# Reading a minibinder interface, side chain by side chain

The target is an antibiotic biosynthesis monooxygenase from Bradyrhizobium. Its binding site combines helices, loops and strands, with aromatic and aliphatic side chains lying among charged ones. The binder is a 70-residue miniprotein with three helices.

Target sequence: MIALFFEVTPLSGHAQRYFELAAVLKPELERNGGLLFIDRYTSVERPDVVLSHSLWENEEHLIRWREHSKHRAVQLAGRERHFRDYRLRIARLADPSRITDNARYVWASHYEAEPNERTLGELYQSVYRERKFLVVGDGVPVQQDMSTNTQTFEIVRDYTMHDRAEAPQQYPPVARSR

Starting binder: SKFSPKDQKFIRDMSKLIIQFIIDNGGDLDEKAEGLEEEIRQYKIEAGASQEALEYLLSLLWMLVIELSN

Folding the sequences together gives this model.
């Protein structure tokens, strides 16, 4: 299971139309196959921040969409400023018995109503299903941030509009010797 | 909305263009999005739409392209 966490800080007043267009595109994403979940959120703590969170059966479905877009990382920094910031994380569902200090993690806790207690992770409210909330944090969740539906993911790629080291690029062929 | 009726029509027409572009070009979004941006800029001139309406549309285009292409 692969998770996508796309955080974007749009220019002021631009988010509503993005949500509308993204909703129109959802049937096309479903026809691509392998989509398990997608929703979009606004941060409660950072009202200008939008999160798109999706889950996919495996990375092959996500890579299939991107393989036709695998050309050089687009130099969005230095184009006309269309957003203030973004961060994109791609992560693999972690086995709880194999969590290590050598790996990077992100977690998400799903709630069917606003959490009763203050969360240590960042609280997001669903744009499409206003009763639903998501709490997201780095590392491993503490009990205070856990719900009946908490998942932890091992980070595969984490990049921003300015930090491009982990951005998708042409990879050399994988050695067959493993 | 703070957009004029002219700007609102431009936004509607270009939103349809953006949606169709993404449906047709899912594999090559980021490379082809530059061409669509130039086309939208040309339509802005022809429609007499505001720079504010153009910037609004270009932000929508690039948010979707980044999300769907990486």

All structures and changes in binding described here are computed, and none is confirmed by measurement. Each candidate is made from the incumbent, the best design so far, and ranked against it.

## Helix 3 and the target surface

What does E67I do? The binder's E67, in helix 3, rests against the target's F6 and S52, hydrogen bonds to Y18 and S52, and forms a salt bridge with R40.

Prediction: The candidate scores far below the starting design, which remains the incumbent. No reliable bound arrangement emerges. Isoleucine offers neither charge nor side-chain hydrogen bonds, so it probably leaves the target's polar groups without a partner.

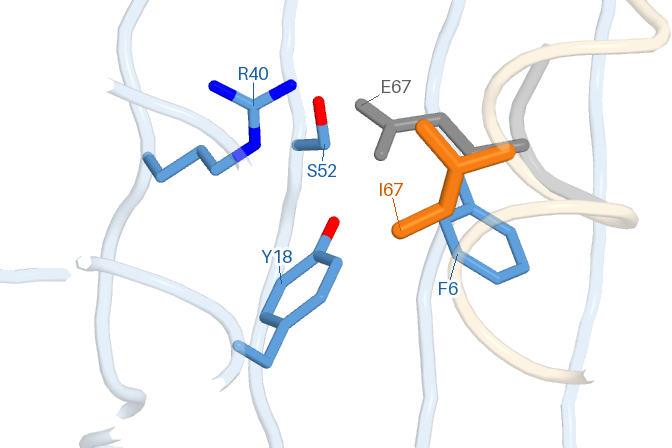
E67I laid onto the earlier pose, with the old side chain in gray, the new one in orange, and target residues F6, Y18, R40 and S52 in blue. Each close-up shows one of several predicted models, with close polar atoms joined by dashes; the text follows the consensus of the predictions, so the two can differ.

How does L58H fare? The binder's L58, earlier in helix 3, lies against the target's H82.

Prediction: The effect is strongly negative in silico, and the mutation is dropped. The binder cannot be placed with confidence, so there are no contacts to explain why. Histidine may be too polar for this spot.

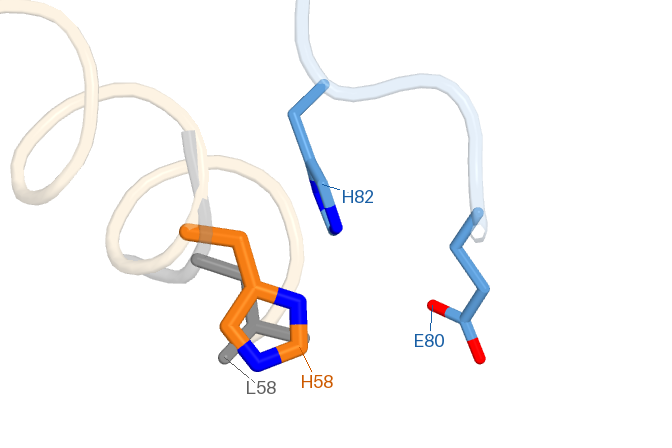
L58H laid onto the earlier pose, beside target residues E80 and H82.

## Helices 2 and 1

What happens when D30R reverses a charge in helix 2? The binder's D30 touches the target's S69.

Prediction: The candidate scores about level with the incumbent, which stays. The arginine meets the target's R72, and the binder's N70 picks up the target's L4. This position seems to accept either charge.

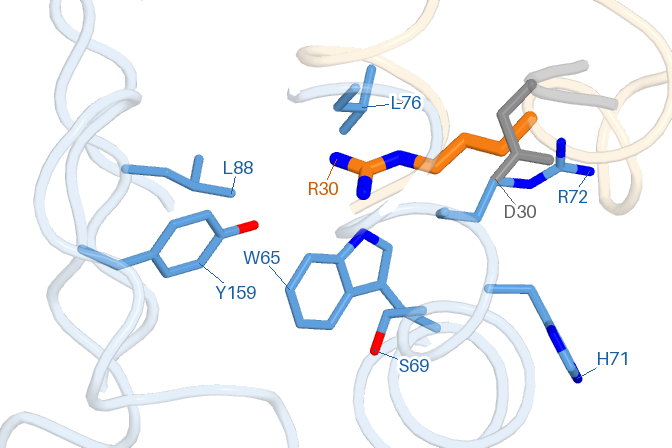
D30R with target residues including S69, H71 and R72.

What follows from I22W in helix 1? The binder's I22 sits against the target's L25.

Prediction: This candidate underperforms in silico and is set aside. Its placement on the target is uncertain, though one plausible reading is that an indole ring is too bulky for a space that suits isoleucine.

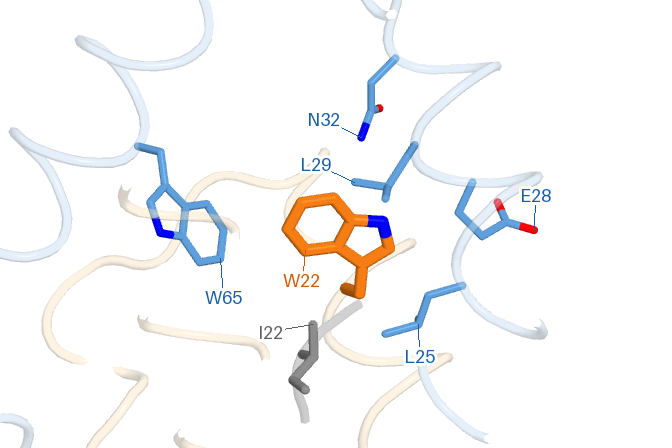
I22W near target residues L25, E28, L29 and W65.

How does R12E, a charge reversal in helix 1, compare? The binder's R12 only grazes the target's R17.

Prediction: It scores above the starting design and becomes the incumbent. The glutamate makes no lasting contact with the target, so direct contacts do not explain the gain. Replacing a positive charge near the target's R17 with a negative one may relieve repulsion.

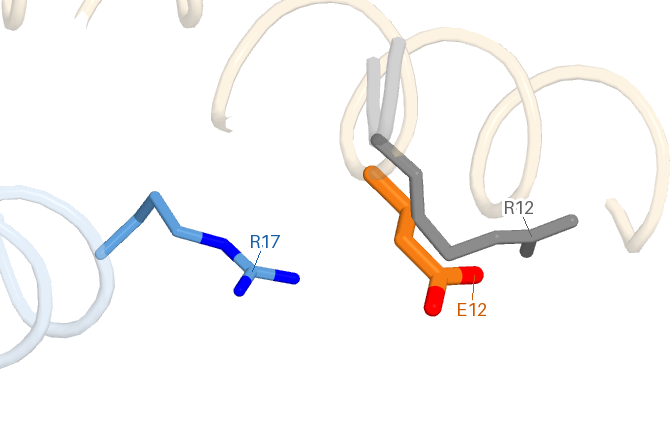
R12E beside target residue R17.

## The loops and helix 3

What does N70H do at the binder's C-terminus? In the incumbent, N70 lies against the target's L62, L88 and I90.

Prediction: The effect is roughly neutral, so asparagine stays. Histidine settles against the target's L4 and W56 instead, apparently trading one hydrophobic patch for another of similar worth.

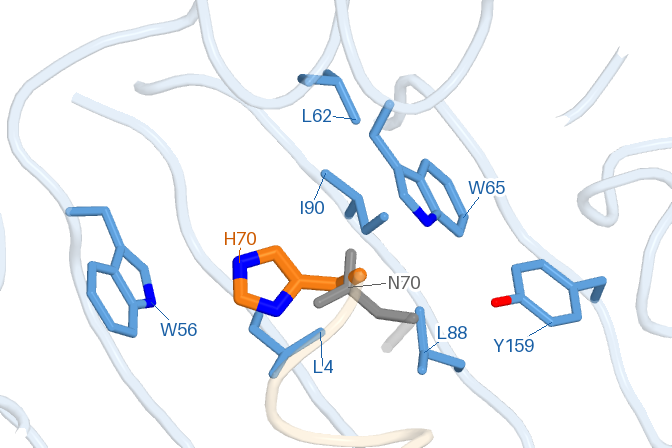
N70H among target residues including L4, W56, L62, L88 and I90.

What comes of pairing D28W with L64M? The binder's loop residue D28 sits near a like charge, the target's own E67. The binder's L64, in helix 3, nestles among the target's Y18, L21, A22 and L25.

Prediction: The pair is predicted to destabilize the complex, and neither mutation is kept. Tryptophan meets the target's H68, while methionine retains leucine's partners except A22. The binder's L68 gains a backbone hydrogen bond to the target's W65, and its N70 leaves the target's L62. A poorer fit at position 64 might outweigh any relief of repulsion, but either mutation could be responsible.

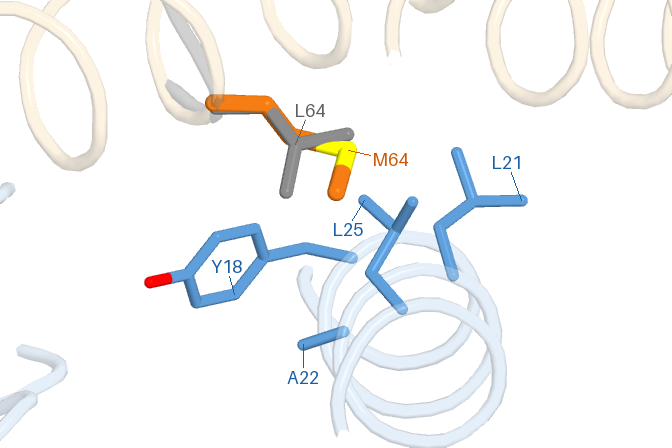
L64M with target residues Y18, L21, A22 and L25.

Where does E67W rank? The binder's glutamate here touches the target's F6, hydrogen bonds to Y18 and S52, and pairs with the charge of R40.

Prediction: It scores far below the incumbent and is discarded, with no dependable model of the bound state. Tryptophan and isoleucine differ greatly in shape yet fare alike, which points to the missing carboxylate as the shared cause.

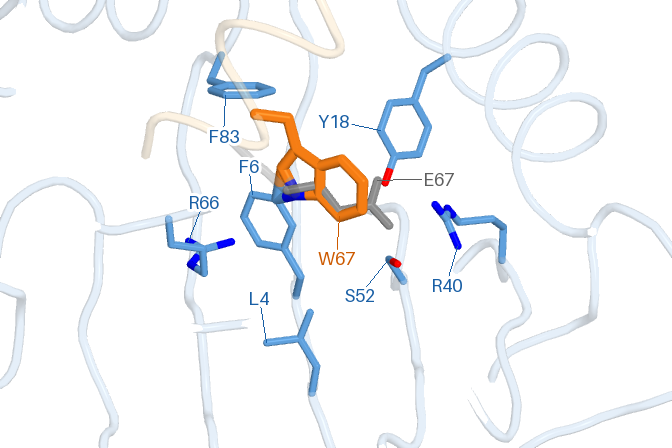
E67W surrounded by target residues including F6, Y18, R40 and S52.

What do G26L and L58Y do together? The binder's loop residue G26 just brushes the target's W65 and R66, while its L58 leans on the target's H82.

Prediction: The pair outperforms the incumbent in silico, and both mutations join R12E. The new leucine reaches the target's L29, and tyrosine keeps the H82 contact. The binder's S59 gains hydrogen bonds to the target's H14 and H82 backbone, and its L60 meets the target's L21. The target's R81 loses both a salt bridge with the binder's E37 and a like-charge neighbor, the binder's R41. A hydrogen bond from the binder's Y56 to the target's R17 backbone also goes. Added hydrophobic burial or aromatic packing could explain the gain, but neither mutation is tested alone.

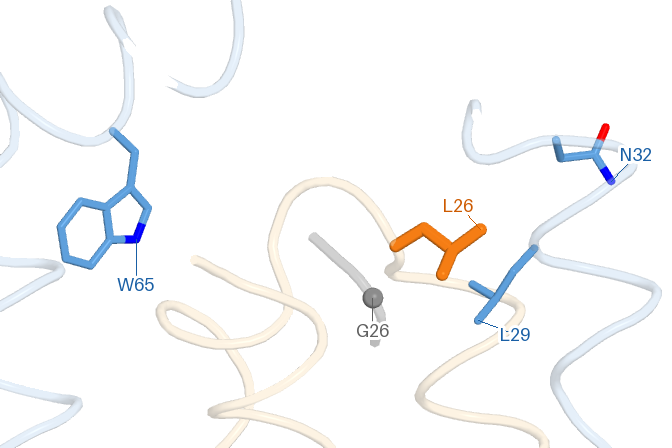
G26L near target residues L29, N32 and W65.

How does the interface respond to M63R? The binder's M63 extends from helix 3 toward the target's V8, P10, Y18 and F83.

Prediction: The mutation is predicted to destabilize the complex severely, so methionine stays. Arginine lies among the target's F6, V8, Y18, V50 and F83. The binder's E31 gains the target's R72, but its S15, I19 and L60 lose their links to the target's R17, L25 and L21, respectively. Burying a charge in this oily pocket is the likely cost.

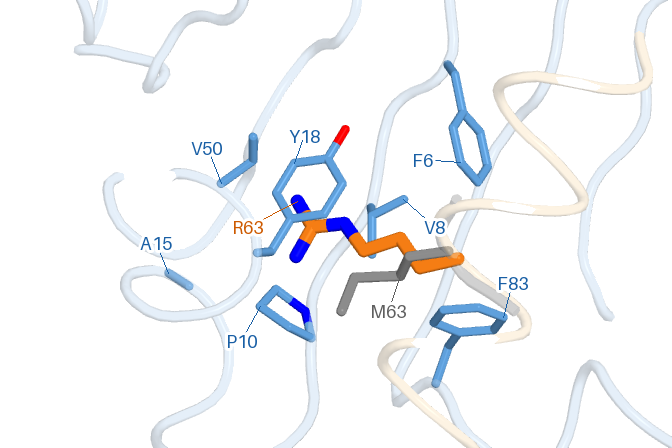
M63R among target residues including F6, V8, P10, Y18 and F83.

## Side chains along helices 1 and 3

What is the effect of I19V with I23F, both in helix 1? The binder's I19 touches the target's L21, V24 and L25, and its I23 touches the target's E28.

Prediction: The predicted effect is negative, and both isoleucines remain. Valine keeps the target's L21 and V24 but loses L25, which phenylalanine now contacts along with E28. The ring may be a poor substitute for the original aliphatic fit, although the two effects cannot be separated.

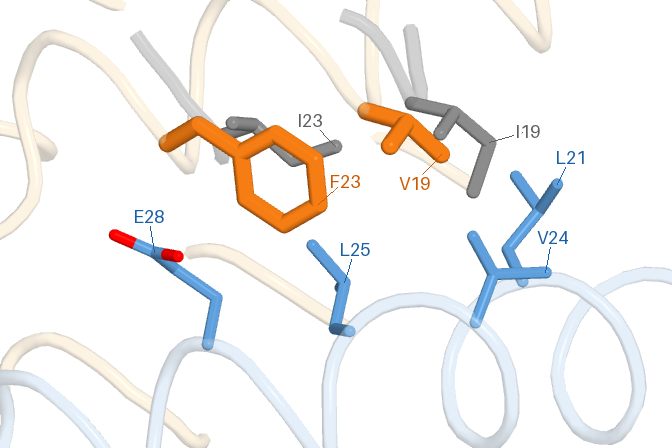
I19V and I23F facing target residues L21, V24, L25 and E28.

How about W62Q with M63E in helix 3? The binder's W62 lies against the target's R79, H82 and F83, and its M63 occupies the target pocket of V8, P10, Y18 and F83.

Prediction: The candidate underperforms in silico by a wide margin and goes no further. It has no trustworthy placement on the target. Both mutations replace hydrophobic surface with polar groups. The result fits the idea, suggested by M63R, that the pocket disfavors charge, but the share due to W62Q is unknown.

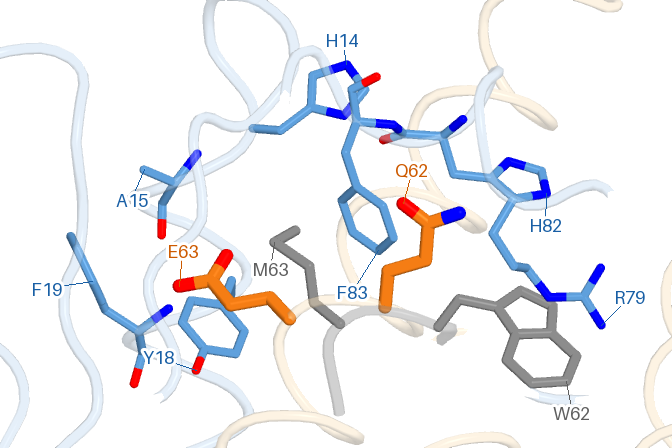
W62Q and M63E laid onto the earlier pose, with target residues including Y18, R79, H82 and F83.

## Around the target's H14 and R17

What does I11Y change? The binder's I11, in helix 1, makes only glancing contact with the target's R17.

Prediction: The predicted effect is large and negative, so the incumbent stands. Tyrosine both rests on the target's R17 and hydrogen bonds to it, while the binder's S15 loses its hydrogen bond to that arginine. The ring may draw R17 out of a better arrangement, but these contacts hardly explain so large a drop.

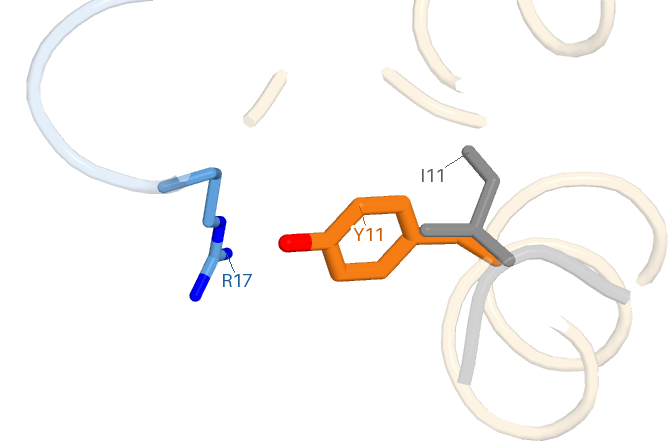
I11Y beside target residue R17.

How does L60A play out in helix 3? The binder's L60 presses against the target's R17, Y18 and L21.

Prediction: The mutation is predicted to stabilize the complex and is carried forward. Alanine keeps the target's R17 and Y18 but gives up L21, which the binder's I18 now touches. The binder's E12 forms a salt bridge with the target's R17, and its Y56 regains the hydrogen bond to that residue's backbone. The binder's E67 loses its packing against the target's S52, though their hydrogen bond persists. A smaller side chain may let its neighbors settle closer to the target.

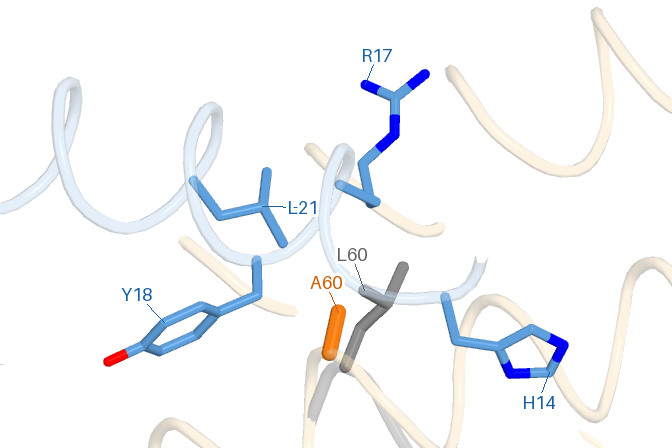
L60A with target residues H14, R17, Y18 and L21.

What about S59H, one position earlier? The binder's S59 touches the target's H14 and hydrogen bonds to it.

Prediction: The candidate scores below the incumbent, and serine is retained. Histidine contacts the target's P10 and H82 and hydrogen bonds to the backbones of H14 and H82. The binder's D30 and W62 gain the target's Y171 and G78, respectively, while its M63 loses the target's P10. Despite the added contacts, the larger ring may disturb how the methionine sits in its pocket.

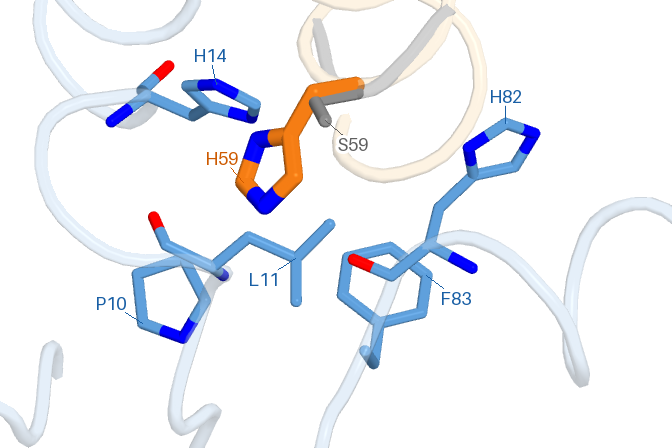
S59H near target residues P10, L11, H14, H82 and F83.

## Helix 3 and the C-terminus

What results from W62Y with N70H? The binder's W62 rests on the target's L76, R79, H82 and F83. Its N70 touches the target's L4, L88 and I90 and makes a backbone hydrogen bond to R157.

Prediction: The pair scores about the same as the incumbent and is not adopted. Tyrosine keeps tryptophan's partners except L76, histidine again meets the target's L4 and W56, and the binder's E31 gains a hydrogen bond to the target's H68. Since N70H alone is neutral in an earlier incumbent, tyrosine probably serves about as well as tryptophan.

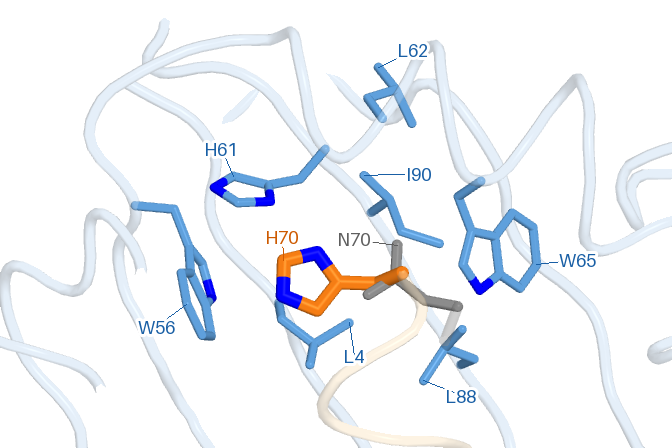
N70H with target residues including L4, W56, L88 and I90.

## What this target wants from a binder

The best design in the series carries R12E, G26L, L58Y and L60A. It scores far above the start in silico, and its interface is predicted with confidence.

Final binder: SKFSPKDQKFIEDMSKLIIQFIIDNLGDLDEKAEGLEEEIRQYKIEAGASQEALEYLYSALWMLVIELSN

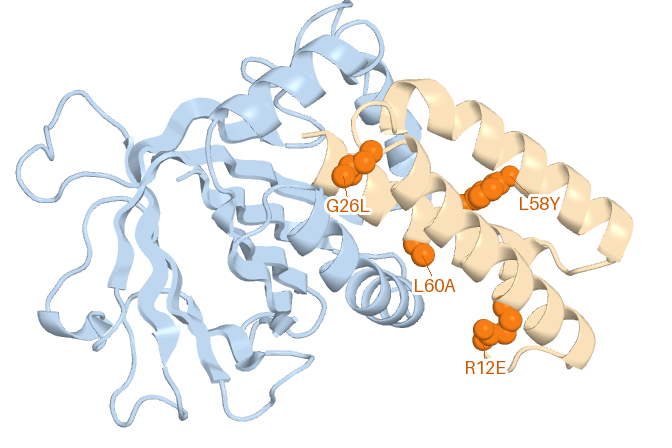
The final complex, with the target in pale blue, the binder in pale orange, and side chains that differ from the start as orange spheres.

The predictions favor an interface carried by the binder's helix 3. Position 67 calls for a carboxylate facing the target's Y18, R40 and S52, and position 63 for an uncharged, hydrophobic side chain in the pocket around the target's V8 and F83. An aromatic ring suits position 62, while the binder's L64, I66 and L68 extend the hydrophobic face. Small residues are preferred at 59 and 60. At 58, leucine or tyrosine is accommodated beside the target's H82.

Outside that helix, the favored design keeps isoleucines at 11, 19, 22 and 23 and places an acid at 12, near the target's R17. Leucine at 26 reaches the target's L29, though its benefit is seen only together with L58Y. Binder positions 30 and 70 tolerate the changes tried.

The predictions argue against a hydrophobic residue at 67, charge at 63, histidine at 58 or 59, and bulky rings at 11 or 22. Overall, they favor matching each side chain's size and polarity to its surroundings over simply adding contacts.